Target, a DinB family protein from Leptospira: MRVKSSNLVESLSAVLLQLADVIAKVSTDQYSLALPVLCGSSIGKHVRHSLEFVEALLKGRETEIVSYDRRERNLLYEKSPIAASERLVELTSILCARTWSGPMRLSYTADPYSGEEGRTESFWERELLYVQEHTIHHDAMIRIALEHLGTKDVPKSFGFAFSTIQFERSTPILSDWDPVI

Starting minibinder: SQKAALAFYRWLRSGEMSEATFQAKLEESVSAAIREAQEEDPGVDVDEVDEAARRYFPLLFRHFMGGRLFQ

The two are predicted to dock like this:
């Protein structure tokens, strides 16, 4: 089965909206708390990283060149769960208003000592999937933090790849999973 | 239409939301999205904005309701 680019945008948007709902329920103190289980990072830092990749994807749409390495840090989204939640919603509205199909290029840091940049070929569809998997990766770390903190009502699908959800739904006796899409 | 999207999201979270009120709120939100787009670009294709909004707002609603149904 082939997935159309509109389905990919809806898929990424659903993942971002789930993150928005999860973090909107996290207290400001817990959101910013540096946690040993996260190697000294916080829920807020992970959310900021996910936001930065979506922002980088969107900035690259105008030039057809994306750079995930050239990101500005916005500490508001690391410290305010409500501000980050609302930004995630804003980004989904922007994502859904655009067409995401065809070739494009990535700009990357080729040598960390010289700052030399390189470029490589990709496709918008591939980058949508990459940003989705990058977001899910951070969601998994956030899930670990939330479980460590004793948070209830975290959706079962939060932090799991779609292929993992599909596999576990096919196993008898497992509890129902929430829909992501 | 970032402002319309935020307003709809805040409505979903407000406790005033129900399946019974969704259709009325959808029409209000689509109208708000069109107005916002026309203010930004008076030459915008209204039919395209309408179509995009009618795809987006149900997606947002479905996601929110899916989360609540499993709580």

All structures and binding outcomes described here were predicted by computation rather than measured.

## Design 1: positions 13 and 56

The binder first received p.Arg13Pro + p.Tyr56Ile. Arg13, in helix 1, had grazed target Asp21 and Ala24. Tyr56, in helix 3, had rested against target Thr92, Ser93 and Cys96, hydrogen-bonding to Thr92 and the Val89 backbone. Predicted binding was far weaker than at the start, and no reliable pose emerged. Proline may have disrupted the helix, and isoleucine cannot make tyrosine's hydrogen bonds, but these effects were not separated.

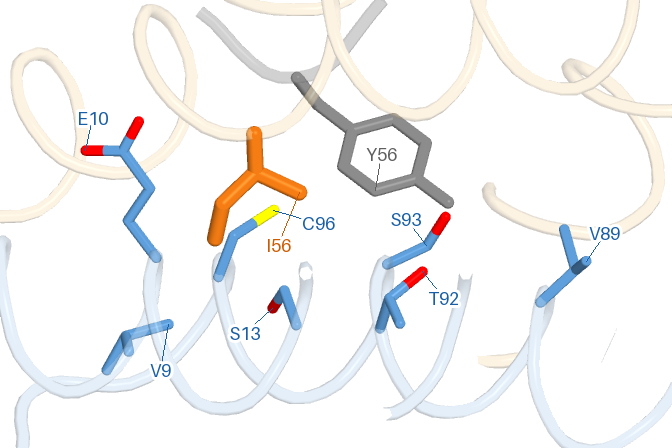
The p.Tyr56Ile swap, with the old side chain gray, the new one orange, and target residues including Val89, Thr92 and Cys96 blue. Only one of the repeated predictions is pictured each time, with dashes for its possible hydrogen bonds; the text counts only contacts that most of the models share.

## Design 2: positions 60 and 70

Also made from the start, p.Leu60Phe + p.Phe70Leu altered helix 3, where Leu60 had touched target Leu17 and Phe70 the target loop at Trp177, Asp178 and Pro179. This was a poorer predicted binder. Its placement was uncertain, leaving no contacts to show which swap mattered.

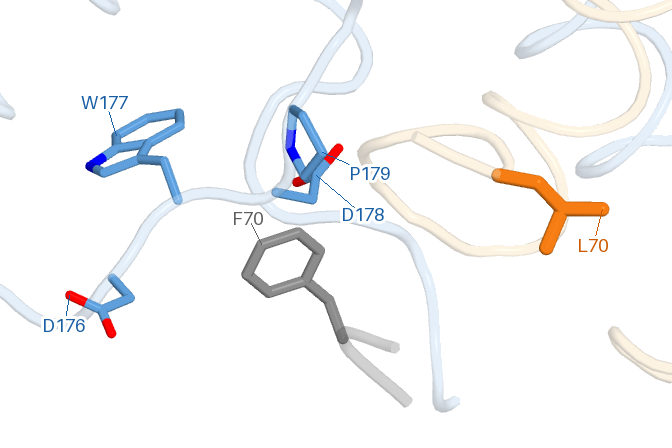
The p.Phe70Leu swap, laid onto the earlier pose beside target residues Asp176 to Pro179.

## Design 3: position 6

In helix 1, p.Leu6Val shortened a side chain that had met target Glu86, Val89 and Glu90. The result was a predicted gain, making this the best design so far. Val6 kept the glutamate contacts but left Val89, and binder His63 lost its hydrogen bond to the target Leu17 backbone. These contacts did not explain the gain.

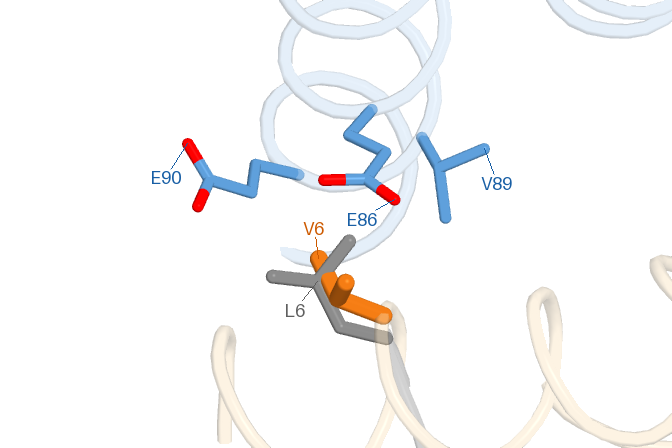
The p.Leu6Val swap beside target Glu86, Val89 and Glu90.

## Design 4: position 59

With Val6 retained, p.Leu59Val trimmed a helix 3 residue that had leaned on target Glu10. Predicted binding was weaker, with no dependable pose. Valine's shorter reach or lower preference for helices may have been responsible.

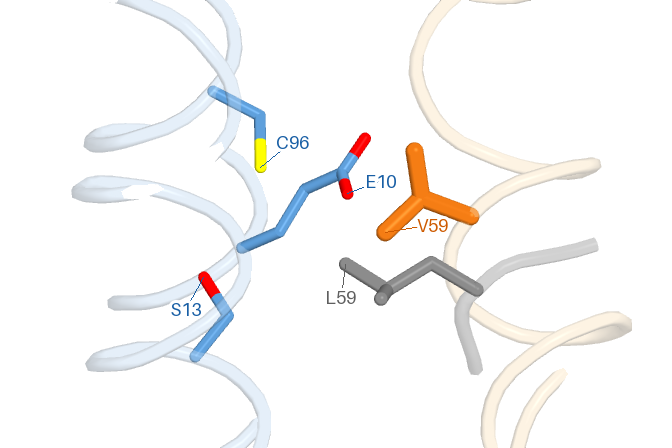
The p.Leu59Val swap near target Glu10, Ser13 and Cys96.

## Design 5: positions 9 and 59

Design 3 next received p.Tyr9Trp + p.Leu59Phe. Its Tyr9, in helix 1, had touched target Val89, and its Leu59 target Glu10. This far better predicted binder became the best design so far. Both residues kept those partners, while Trp9 also reached target Leu17, Ala20 and Asp21, and Phe59 reached target Ser13, Ala14 and Leu17. Small residues such as alanine leave room on a helix surface, which the broad rings probably filled. Neither swap alone could be credited.

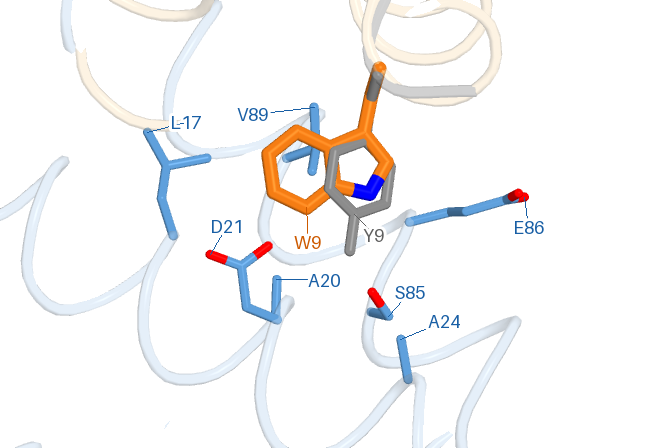
The p.Tyr9Trp swap among target residues including Leu17, Ala20, Asp21 and Val89.

## Design 6: position 6

Building on design 5, p.Val6Tyr put a ring where valine had sat against target Glu86 and Glu90. A large predicted loss followed. Tyr6 touched target Glu86 and Val89. Binder Arg10 lost its salt bridge to Glu86, although binder Arg13 gained one to target Asp21. The ring may have crowded a site suited to something compact.

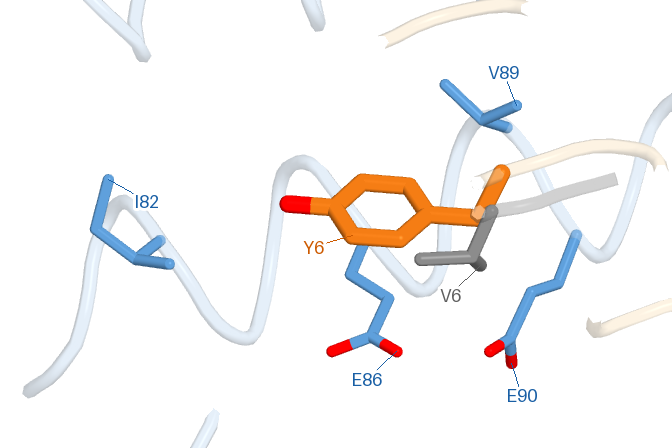
The p.Val6Tyr swap with target Ile82, Glu86, Val89 and Glu90.

## Design 7: position 60

The swap p.Leu60Arg placed a charge where leucine had contacted target Leu17. Predicted binding was far weaker than for design 5. Arg60 still met Leu17, and binder Trp9 gained contacts, but binder Tyr56 lost its hydrogen bond to the target Val89 backbone. Holding a charge against a nonpolar side chain was probably costly, since it displaces water without supplying a polar partner.

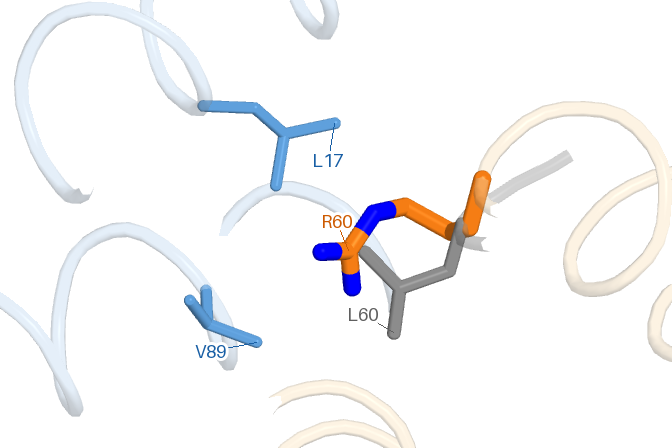
The p.Leu60Arg swap beside target Leu17 and Val89.

## Design 8: position 9

With p.Trp9Ile, design 5 exchanged the ring that had spanned target Leu17, Ala20, Asp21 and Val89 for a branched side chain. It became a far poorer predicted binder. Ile9 reached only Val89, and a new salt bridge from binder Arg13 to target Asp21 did not compensate. Nonpolar character apparently was not enough without tryptophan's breadth.

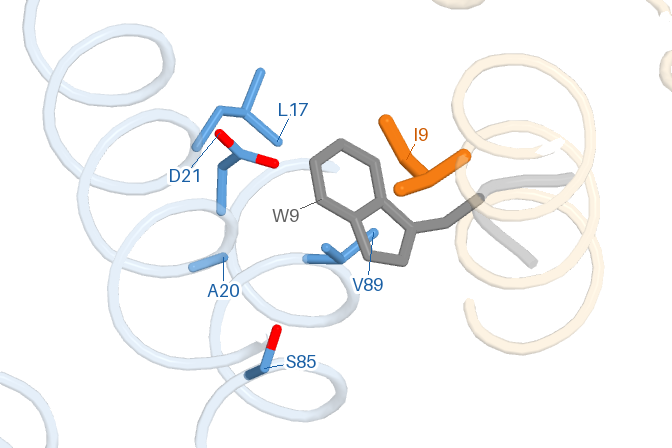
The p.Trp9Ile swap with target Leu17, Ala20, Asp21, Ser85 and Val89.

## Design 9: positions 56 and 67

Both swaps in p.Tyr56Ser + p.Gly67Val lay in helix 3. Tyr56 had supplied packing and hydrogen bonds around target Thr92, whereas Gly67 had no lasting target contact. The predicted loss against design 5 was large, and the binder could not be placed reliably. Serine was probably too short to replace tyrosine, though valine may also have strained the helix.

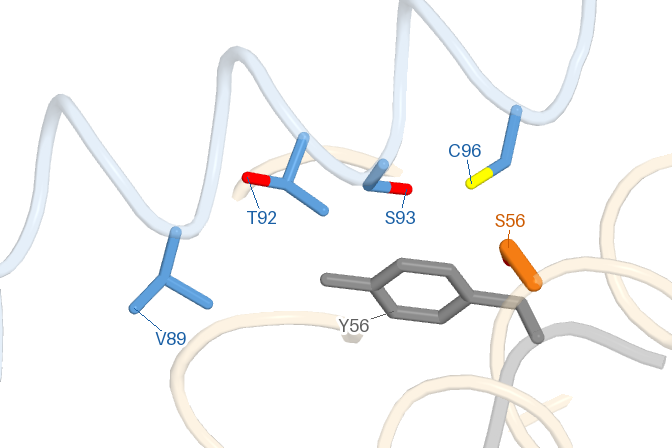
The p.Tyr56Ser swap near target Val89, Thr92, Ser93 and Cys96.

## Design 10: positions 56 and 59

Next, p.Tyr56Phe + p.Phe59Asn removed the hydroxyl bonded to target Val89 and Thr92, and the ring covering target Glu10, Ser13, Ala14 and Leu17. Predicted binding was weaker than for design 5. Phe56 kept its packing without the hydrogen bonds, while Asn59 only brushed Leu17. Either change could have outweighed the new hydrogen bonds from binder Trp9 and Arg13 to the target.

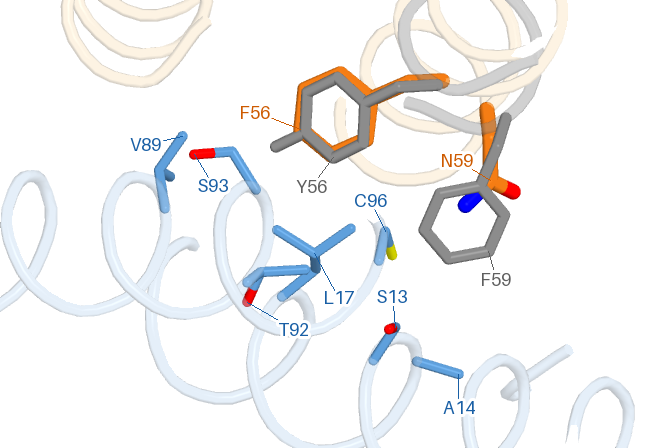
The p.Tyr56Phe + p.Phe59Asn swaps amid target residues including Ala14, Leu17, Thr92 and Cys96.

## Design 11: positions 18 and 44

The pair p.Ser18Thr + p.Val44Phe changed binder loop residues with no consistent target contact. This was a far poorer predicted binder than design 5, lacking a trustworthy pose. The contacts offered no explanation, though the binder's own fold may have suffered.

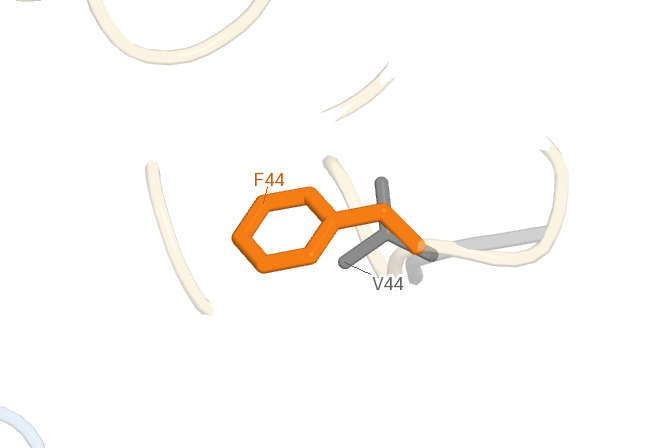
The p.Val44Phe swap laid onto the earlier pose, with no target residue near enough to draw.

## Design 12: positions 6 and 59

Before p.Val6Asn + p.Phe59Leu, binder Val6 had touched target Glu86 and Glu90, and binder Phe59 had stretched from target Glu10 to Leu17. Relative to design 5, predicted binding was far weaker. The pose moved, Asn6 hydrogen-bonded to Glu90, and Leu59 retained only Glu10. Reduced coverage at 59 was a plausible cause, but the polar asparagine may have contributed.

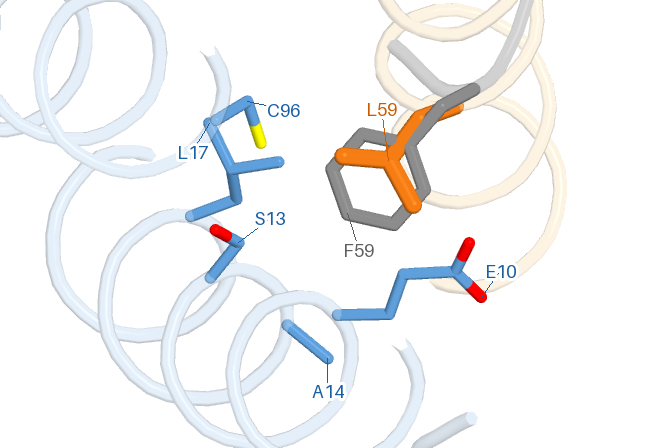
The p.Phe59Leu swap beside target Glu10, Ser13, Ala14, Leu17 and Cys96.

## Design 13: position 68

Late in helix 3, p.Arg68Leu replaced a residue without a regular target partner. Predicted binding was essentially unchanged, so design 5 remained the best design so far. Leu68 also stayed unengaged, which probably explained the tolerance, although the pose shifted and binder Trp9 gained contacts.

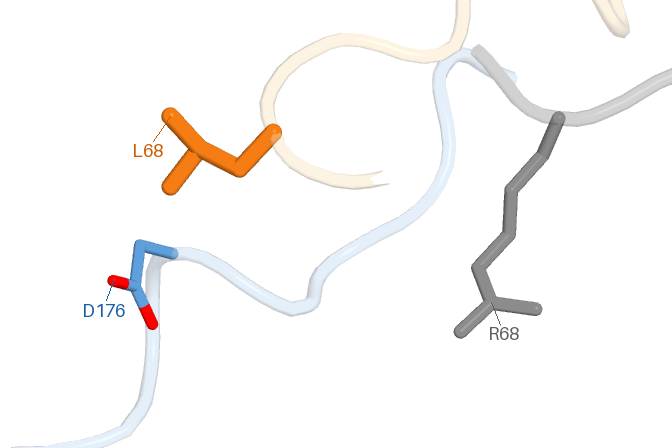
The p.Arg68Leu swap near target Asp176, with the old binder laid onto the new pose.

## Design 14: positions 9 and 60

In p.Trp9Asn + p.Leu60Tyr, both original residues had touched target Leu17, with Trp9 also covering target Ala20, Asp21 and Val89. The outcome was a large predicted loss. Asn9 kept only Val89, while Tyr60 met Leu17 and Val89. Design 8 suggested that losing tryptophan could suffice, leaving tyrosine's effect unresolved.

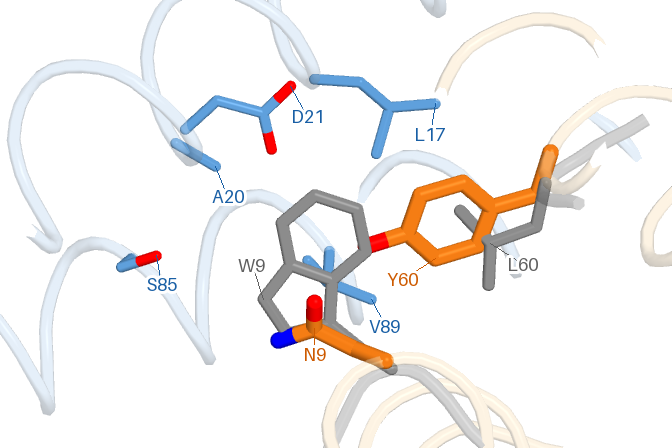
The p.Trp9Asn + p.Leu60Tyr swaps with target Leu17, Ala20, Asp21, Ser85 and Val89.

## Design 15: positions 2 and 60

Design 5 then received p.Gln2Gly + p.Leu60Met. Gln2, in helix 1, had hydrogen-bonded to target Arg87 and lain against target Glu90 and Ile94, while Leu60 had touched target Leu17. Predicted binding was stronger, and both swaps were kept. Gly2 merely skimmed target Glu90 and Ser93, and Met60 stayed on Leu17. Binder Val6 gained contact with target Val89, and binder Trp9 reached target Ala24 and hydrogen-bonded to target Asp21. Flexible methionine or tiny glycine may have let the helices settle more favorably, but neither was tested alone.

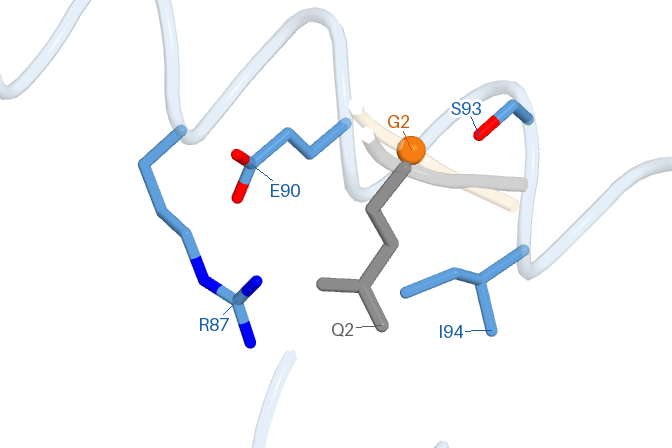
The p.Gln2Gly swap near target Arg87, Glu90, Ser93 and Ile94.

## What the predictions favored

Design 15 ranked best overall. Carrying p.Gln2Gly + p.Leu6Val + p.Tyr9Trp + p.Leu59Phe + p.Leu60Met, it was a far better predicted binder than the start, with a confidently modelled interface.

Its sequence: SGKAAVAFWRWLRSGEMSEATFQAKLEESVSAAIREAQEEDPGVDVDEVDEAARRYFPFMFRHFMGGRLFQ

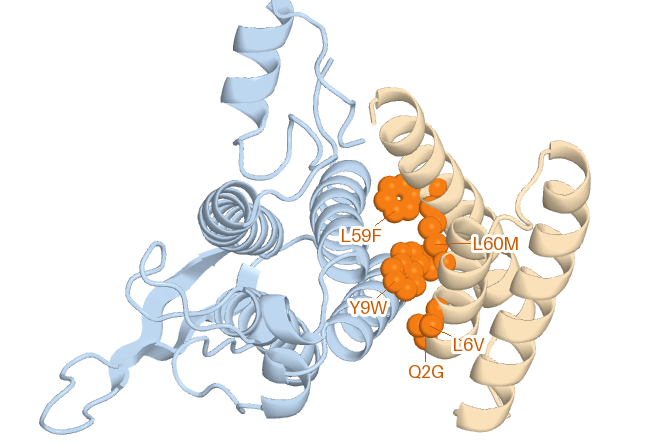
The whole final complex, with the target pale blue, the binder pale orange and side chains differing from the start as orange spheres.

The predictions favored broad aromatic side chains against the target's helices: binder Trp9 over target Ala20, Ala24, Ser85 and Val89, binder Phe59 along target Glu10, Ser13, Ala14 and Leu17, and binder Tyr56 against target Thr92, Ser93 and Cys96. Trp9 and Tyr56 also hydrogen-bonded to target Asp21 and Thr92, respectively. Compact valine suited binder position 6, and nonpolar methionine or leucine suited position 60 beside target Leu17.

The interface also included binder Arg10 paired with target Glu86, binder His63 around target Leu17 and Gln18, and binder Phe70 on the target loop around Trp177, though none was varied alone.

Single swaps argued against a bulky ring at binder position 6, a positive charge at 60, and smaller branched side chains at 9 or 59. Less decisively, paired swaps disfavored removing tyrosine at 56, placing proline in helix 1, and altering the binder's loops at 18 and 44.